Swapping residues in a nanobody against a Bacteroidota nucleotidyltransferase domain protein

The target is a nucleotidyltransferase domain-containing protein from Bacteroidota: MDLISQNISQIRALCDQYHVRYLFAFGSAVRNDLKAGSDVDFLVDFESSDPIIYSDNYFALKFNLQQLFDRPIDLLEMKALSNQFIKQRIDQTKVLVYGRGN

The starting nanobody, numbered sequentially rather than by an antibody scheme, is: QVQLQESGGGLVQAGGSLRLSCAASGSDYRIYASGWYRQAPGKEREFVATITLLGHTYYADSVKGRFTISRDNAKNTVYLQMNSLKPEDTAVYYCAVDARPRGSRYYFGTYWGQGTQVTVSS

Structure prediction before any mutation:
Amino acid sequence: MDLISQNISQIRALCDQYHVRYLFAFGSAVRNDLKAGSDVDFLVDFESSDPIIYSDNYFALKFNLQQLFDRPIDLLEMKALSNQFIKQRIDQTKVLVYGRGN
Amino acid sequence: QVQLQESGGGLVQAGGSLRLSCAASGSDYRIYASGWYRQAPGKEREFVATITLLGHTYYADSVKGRFTISRDNAKNTVYLQMNSLKPEDTAVYYCAVDARPRGSRYYFGTYWGQGTQVTVSS
Repeated sequence: MDLISQNISQIRALCDQYHVRYLFAFGSAVRNDLKAGSDVDFLVDFESSDPIIYSDNYFALKFNLQQLFDRPIDLLEMKALSNQFIKQRIDQTKVLVYGRGN
Repeated sequence: QVQLQESGGGLVQAGGSLRLSCAASGSDYRIYASGWYRQAPGKEREFVATITLLGHTYYADSVKGRFTISRDNAKNTVYLQMNSLKPEDTAVYYCAVDARPRGSRYYFGTYWGQGTQVTVSS
């Protein structure tokens, strides 16, 4: 099952509204092995902005995705990733959901 | 480190009102969102309401129109006004804040209060 594909238009509208530069899905949502009630994992990068506006956009995206999927959202900031093992594992499995193509 | 103190819980009859308060104290952090969660016996903790630094609010569907979150920045205090209370609102209510330590740009940490009991009788 692909919850991402089923909701792709709403996800992209939210990303556009809240000034997302890139959004990736990873983990069980990509592998189609989501259990009821399990988190949906996203990796996000936002357009550069004032830290206060940035933070508001982060929480707006998180809570709107949580409402859309009716389950908890784990929303990781790309700029916050410092653990190279975690970063490498995410980079190997992540799927682009929203991003500025050419 | 941030410290949170909830108050305002208690026993109230259905249809009544309560106002919860959560005062934040401590140094070396900046709060970007403040909110309330609740946990009824035998259930998982659930989201109730959040207010962001810019004043945008988010509510669980089950409380929309009955609960109002607000903030007093001078007192570092967030409030939850609970009106038209129902027996299913009975729970321990937890204050939660999302903050970053000063000098950190990497992630939000979530900090939790000890909880305050709200009991709504019929």

Every structure and binding outcome here is a computed prediction, and none has been measured.

What does Phe108Gly do in the binder's CDR3? It is predicted to be severely damaging. The Phe108 ring lies against the target's Ser55, Tyr58 and Phe59, and with glycine there the nanobody can no longer be placed reliably. The ring probably anchors the loop on this aromatic patch. The starting sequence remains the working design.

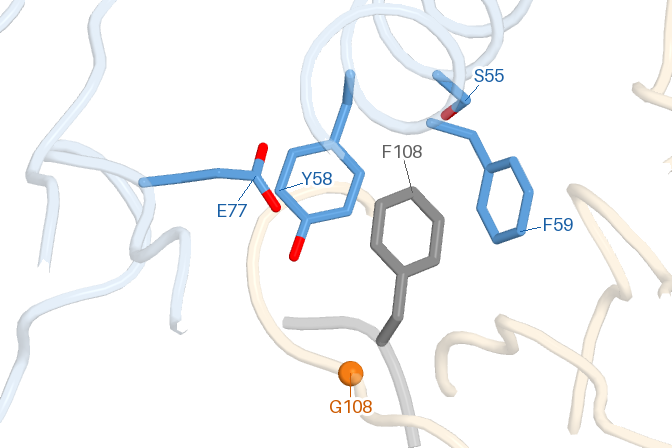
Phe108Gly, with the old side chain in gray, the new residue in orange and the target's Ser55, Tyr58, Phe59 and Glu77 in blue. The close-ups each come from a single predicted structure, whose polar contacts are dashed; the text counts only contacts that most of the models share.

How does Tyr32Lys fare in CDR1? It comes out behind in the prediction and is dropped. Tyr32 rests against the target's Ser55, while the lysine design finds no dependable binding position. A flexible, charged chain may be a poor substitute for a flat ring against this helix.

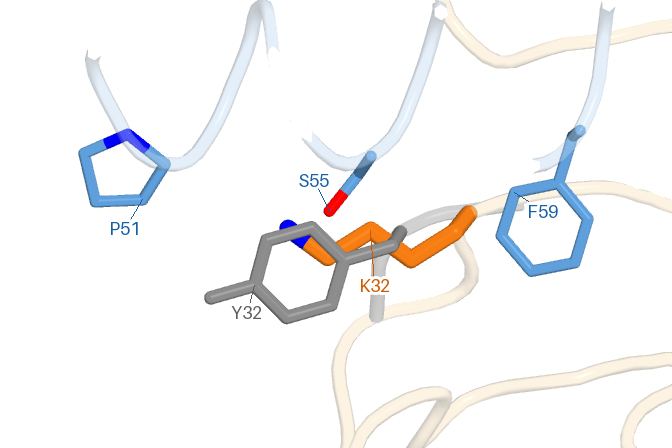
Tyr32Lys beside the target's Pro51, Ser55 and Phe59.

What about His56Tyr in CDR2? This swap is expected to hurt badly, so histidine stays. The binder's His56 forms a hydrogen bond with the target's Asp56, and with tyrosine the docking becomes uncertain. Tyrosine can also donate a hydrogen bond, but its hydroxyl may reach too far for the same geometry.

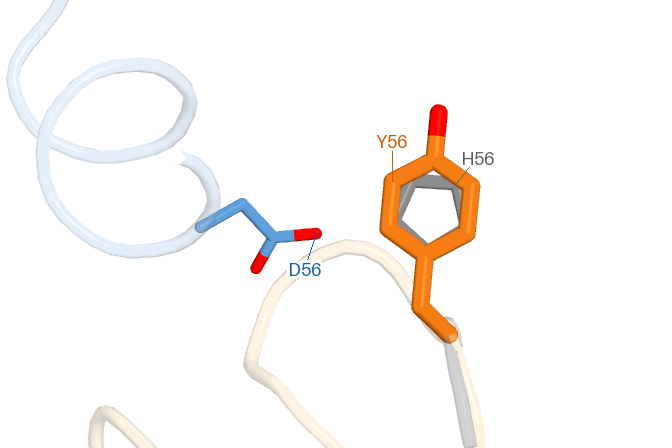
His56Tyr near the target's Asp56, with the variant laid onto the earlier design's pose.

What follows from Ala33Tyr in CDR1? The design falls far behind in the prediction and is set aside. The methyl group of Ala33 meets the target's Phe59, whereas tyrosine yields no trustworthy complex. There is probably too little room for a ring.

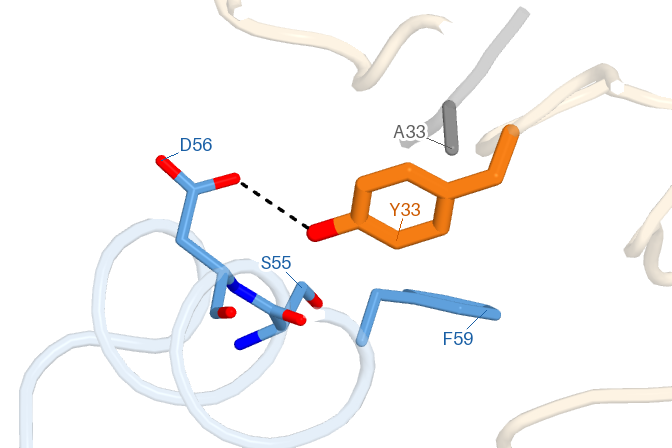
Ala33Tyr with the target's Ser55, Asp56 and Phe59.

How does Tyr58Ile/Tyr106Trp, spanning CDR2 and CDR3, compare? It is predicted to be damaging and is not kept. The binder's Tyr58 touches the target's Ala60 and Phe63, and isoleucine retains only Phe63. Tryptophan at 106 keeps the target's Ala80 and adds Lys79, and contacts appear elsewhere with the target's Tyr18, Asp56 and Gln67. These gains do not explain the setback, and neither swap can be blamed alone.

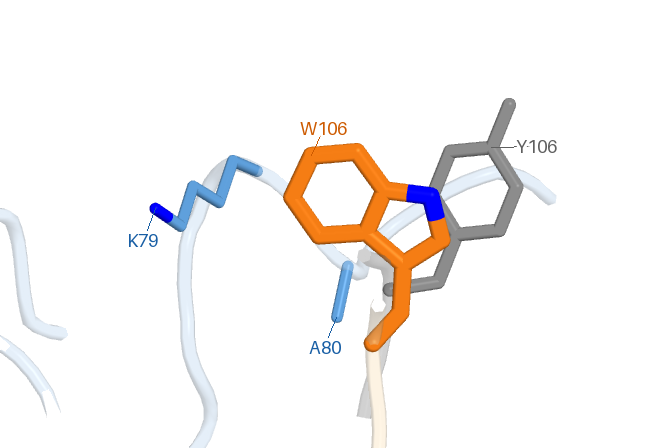
Tyr106Trp next to the target's Lys79 and Ala80.

What happens with Tyr32Val/Leu54Phe, in CDR1 and CDR2? The pair is expected to hurt greatly and is discarded. Before the swaps, Tyr32 meets the target's Ser55, and Leu54 sits against its Ile52 and Asp56. Afterward no reliable arrangement emerges, so the lost ring, the added bulk or both could be responsible.

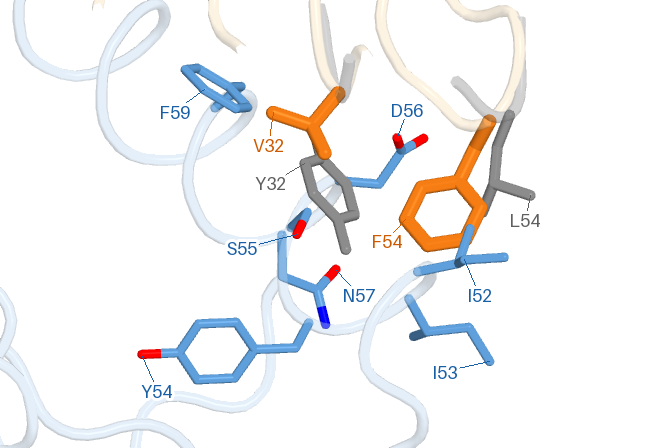
Tyr32Val/Leu54Phe laid onto the earlier design's pose, with target residues including Ile52, Ser55, Asp56 and Phe59.

Where does Leu54Asn/Thr57Ile in CDR2 land? It comes out ahead in the prediction and becomes the working design. Leu54 leans on the target's Ile52 and Asp56, while asparagine only grazes Asp56, and position 57 has no lasting contact before or after. The nanobody shifts, giving up contacts from Phe47, Thr52 and Leu53 to the target's Phe63, Asp56 and Ile52, respectively. In exchange, Ala33 reaches the target's Phe63, and framework Tyr37 forms a hydrogen bond with the target's Gln66. The new seating may account for the gain, though neither swap is tested alone.

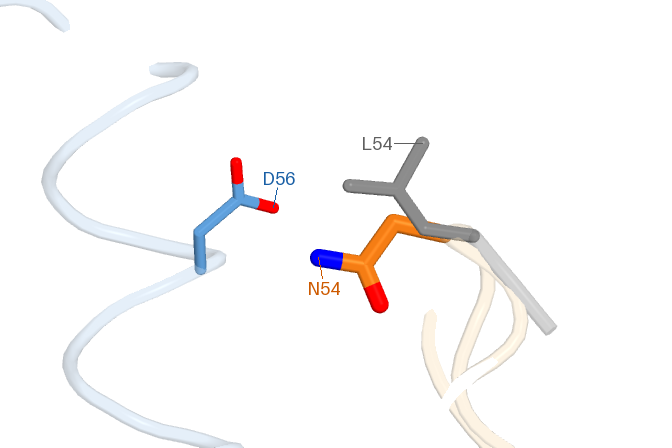
Leu54Asn by the target's Asp56, with the old binder laid onto the new pose.

What is the effect of Tyr107Leu in CDR3? It is predicted to be advantageous and is carried forward. Tyrosine lies against the target's Ala80, whereas leucine makes a backbone hydrogen bond to the target's Glu77. The neighboring Tyr106 gains a hydrogen bond to the target's Ser49, although Phe47 parts from the target's Gln67. A smaller side chain may let the loop's main chain settle closer.

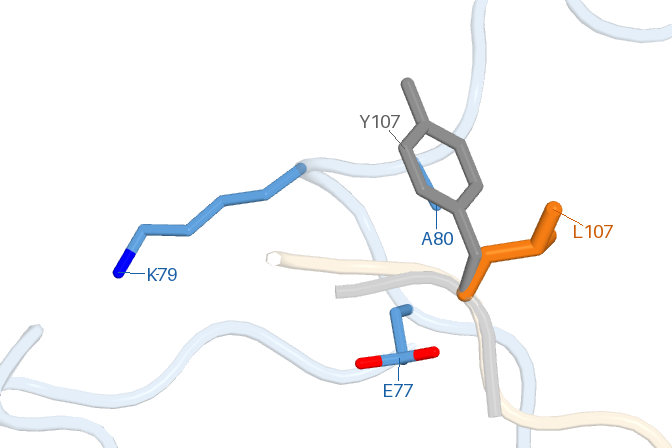
Tyr107Leu with the target's Glu77, Lys79 and Ala80.

And Tyr106Phe, one position earlier? The prediction puts it behind, so tyrosine is retained. Tyr106 bonds to the target's Ser49 and nestles among its Tyr54, Lys79 and Ala80, but phenylalanine holds no consistent contact. Since only the hydroxyl differs, that polar tip seems to help position the ring.

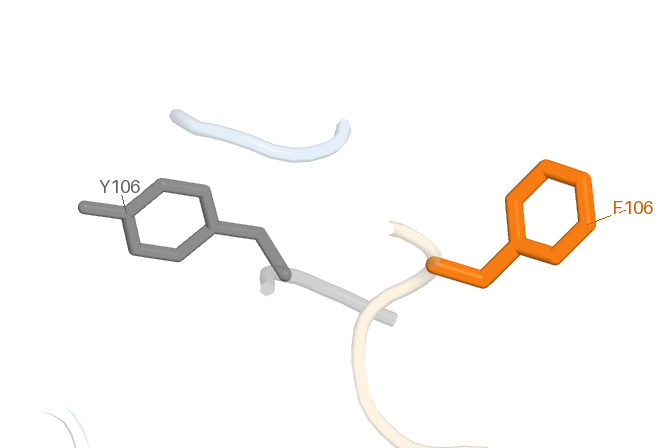
Tyr106Phe, with the old binder laid onto the new pose and no target residue within drawing range.

What does adding a hydroxyl through Phe108Tyr do? It is expected to hurt and is not adopted. Tyrosine preserves most of phenylalanine's contacts, including the backbone hydrogen bond to the target's Glu77, but loses the target's Tyr54. The bond from Tyr106 to the target's Ser49 also disappears. The hydroxyl may fit poorly in this largely aromatic site and nudge the loop.

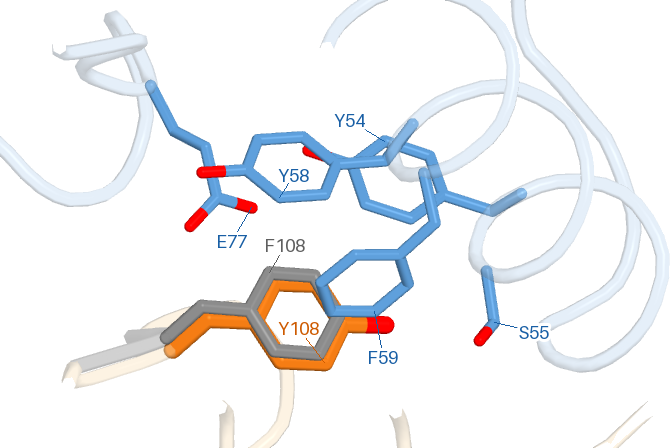
Phe108Tyr among the target's Tyr54, Ser55, Tyr58, Phe59 and Glu77.

How does the design respond to Thr50Gly in CDR2? The swap is expected to help, and it joins the working design. Threonine presses on the target's Phe63, which glycine hardly reaches. Framework Phe47 now meets that ring and the target's Gln67, Arg45 meets the target's Pro72, and the binder's Asp61 is no longer close to the like-charged target Asp70. Removing the side chain plausibly lets the framework move in. The gain comes despite lost contacts from the binder's Tyr58 and Tyr106 to the target's Gln67 and Ser49, so the Ser49 bond appears dispensable.

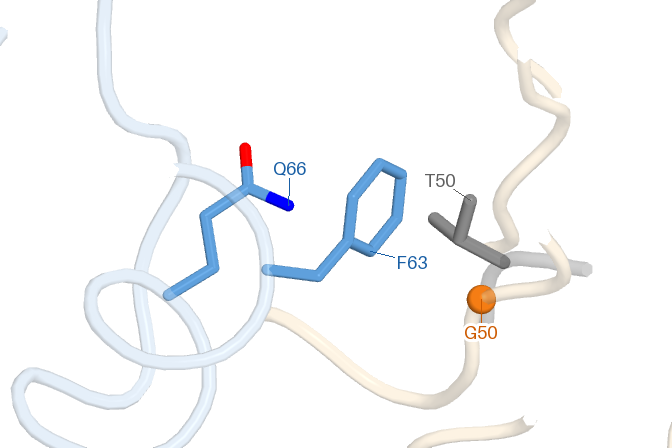
Thr50Gly near the target's Phe63 and Gln66.

What comes of Gly50Pro/Tyr106Gln? This pair is predicted to be very damaging and is left out. Proline restores contact with the target's Phe63, but glutamine loses tyrosine's hold on the target's Tyr54, Lys79 and Ala80. The binder's Tyr37 also leaves the target's Gln66 and Pro72. Refilling the space at 50 and removing the ring at 106 could each contribute.

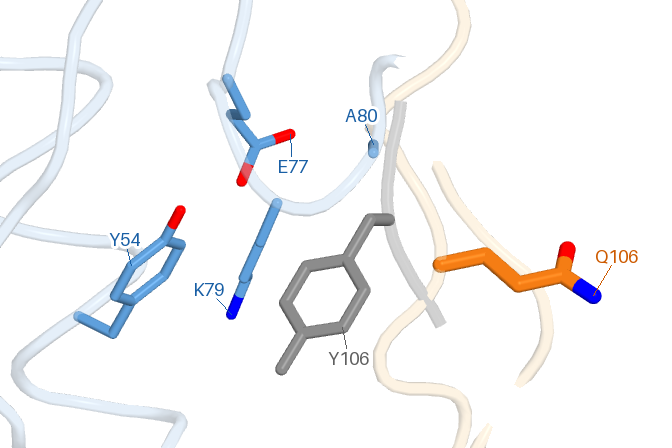
Tyr106Gln with the target's Tyr54, Glu77, Lys79 and Ala80.

How does Tyr58Gln/Arg100Thr, in CDR2 and CDR3, turn out? It comes out far behind in the prediction, leaving the working design unchanged. Glutamine keeps tyrosine's contact with the target's Phe63 and adds its Gln67 and a hydrogen bond to its Asn64. Neither residue at 100 engages the target steadily. CDR2 gains further contacts, but the binder's Tyr37 and Arg45 lose the target's Pro72, which suggests that added loop contacts do not repay a loosened framework.

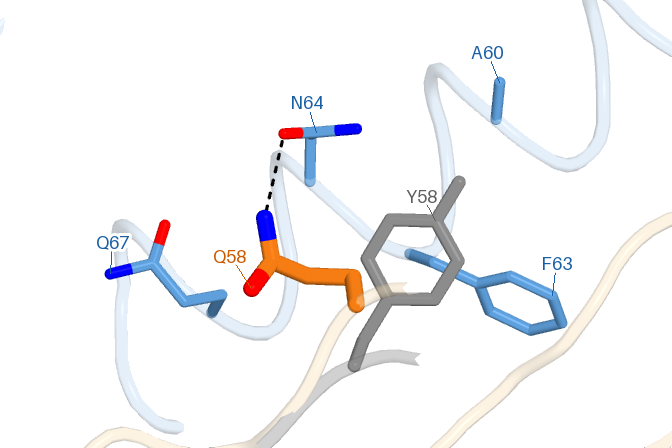
Tyr58Gln beside the target's Ala60, Phe63, Asn64 and Gln67.

What about Ser34Thr/Leu107Gly, in CDR1 and CDR3? Together they are predicted to be advantageous, and both are kept. Serine and threonine alike only brush the target's Phe63. Glycine gives up leucine's contact with the target's Ala80 but keeps the backbone hydrogen bond to its Glu77. The contacts do not explain the gain, and the credit cannot be divided.

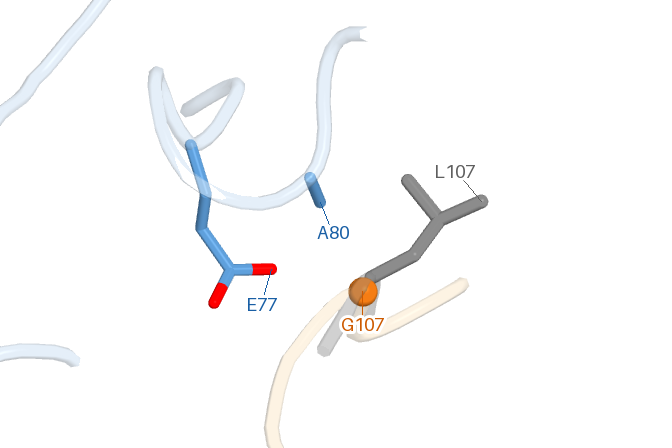
Leu107Gly next to the target's Glu77 and Ala80.

What does Ala33His bring to CDR1? It is expected to hurt severely, and alanine stays. Both residues touch the target's Phe59 and Phe63, but with histidine the nanobody shifts, separating Tyr32 from the target's Phe59 and Tyr37 from its Gln66. As with tyrosine at this position, a ring seems too large.

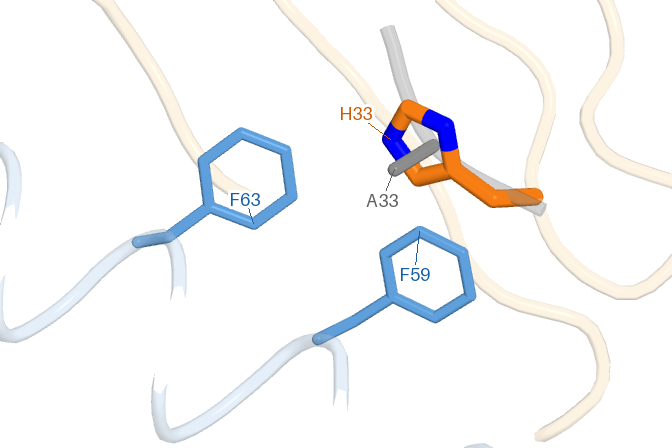
Ala33His with the target's Phe59 and Phe63.

How does Thr52Lys fare in CDR2? The prediction leaves it far behind, and it is dropped. Threonine contacts the target's Phe59 and Phe63, while lysine retains only Phe59. The binder moves, and its Phe108 loses the target's Tyr54. A long, charged chain probably suits these nonpolar rings less well than compact threonine.

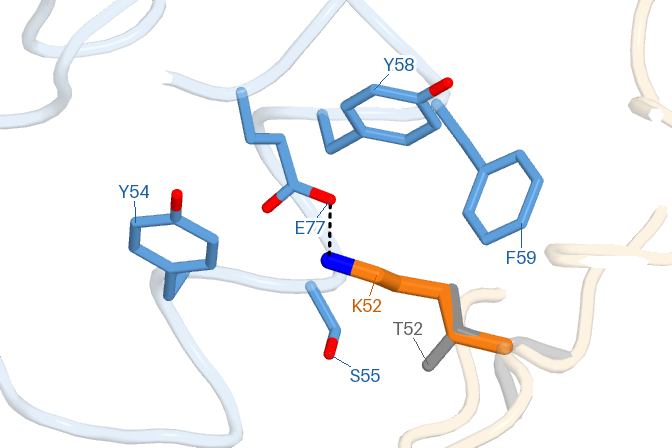
Thr52Lys, with the old binder laid onto the new pose and the target's Tyr54, Ser55, Tyr58, Phe59 and Glu77 drawn.

What happens with Asp98Gly in CDR3? It is predicted to be tolerated, with about the same result, so the working design keeps aspartate. Asp98 lies against the target's Phe59 and forms a salt bridge with its Lys62. Glycine only skims Phe59, while Thr110 loses its hydrogen bond to that lysine and Phe108 its packing against the target's Glu77. The contacts do not show why these losses cost so little.

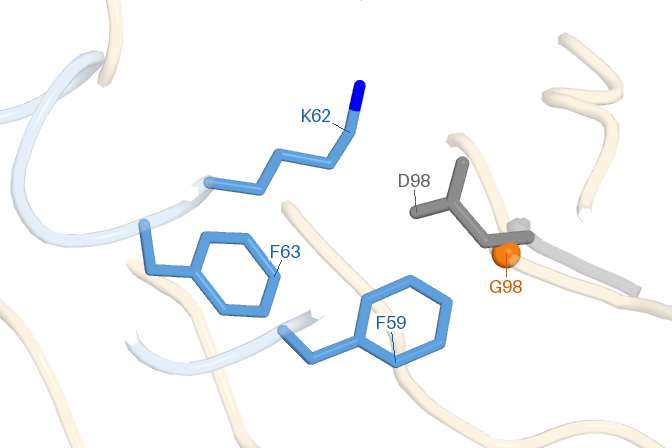
Asp98Gly near the target's Phe59, Lys62 and Phe63.

Where does Gly35Ala/Tyr58Pro, in CDR1 and CDR2, land? It is predicted to be highly damaging and is not retained. Alanine meets the target's Phe63 more fully than glycine, and proline touches that ring as tyrosine does. CDR2 gains contacts with the target's Asp56 and Ala60, but Tyr37 and Arg45 lose the target's Pro72, and Phe47 loses its Gln67. Either the added methyl or proline's backbone constraint might tip the framework away.

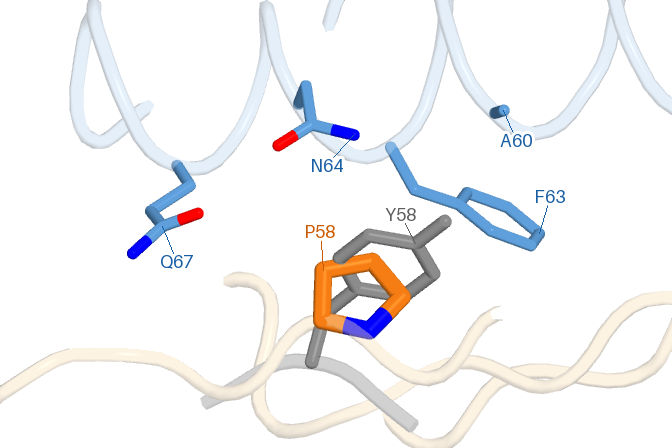
Tyr58Pro with the target's Ala60, Phe63, Asn64 and Gln67.

The best design overall carries Ser34Thr/Thr50Gly/Leu54Asn/Thr57Ile/Tyr107Gly and comes out far ahead of the start in the prediction, with a confidently modelled interface: QVQLQESGGGLVQAGGSLRLSCAASGSDYRIYATGWYRQAPGKEREFVAGITLNGHIYYADSVKGRFTISRDNAKNTVYLQMNSLKPEDTAVYYCAVDARPRGSRYGFGTYWGQGTQVTVSS

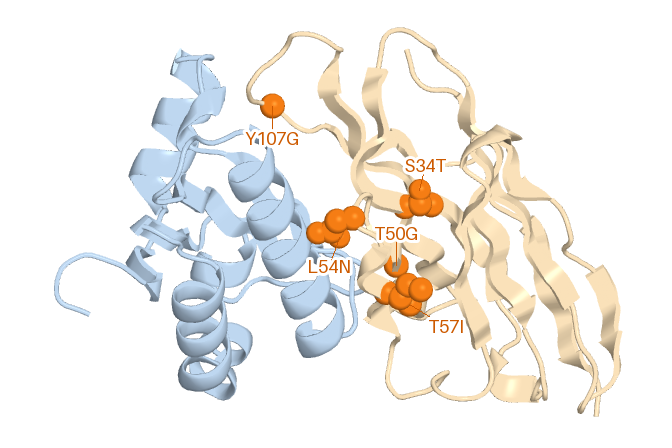
The whole final complex, with the target in pale blue, the binder in pale orange and side chains that differ from the start as orange spheres.

Against this target, the predictions favor a binder that covers the aromatic helix bearing Tyr54, Tyr58, Phe59 and Phe63. In the binder's CDR3, they favor phenylalanine at 108 and tyrosine at 106, while position 107 needs no side chain to bond with the target's Glu77. Facing the target's Phe59 and Phe63, they favor small binder residues: alanine at 33, glycine at 50 and threonine at 52. At the edges, the binder's Tyr32 covers the target's Ser55 and Phe59, and polar Asn54 ends up hydrogen-bonded to the target's Asp56.

The predictions also favor keeping framework Tyr37, Arg45 and Phe47 against the target surface around Gln66, Gln67 and Pro72, whereas the salt bridge from the binder's Asp98 appears optional. They argue against rings at binder position 33, lysine at 32 or 52, removing the ring at 108 or the hydroxyl at 106, and gaining CDR2 contacts at the framework's expense.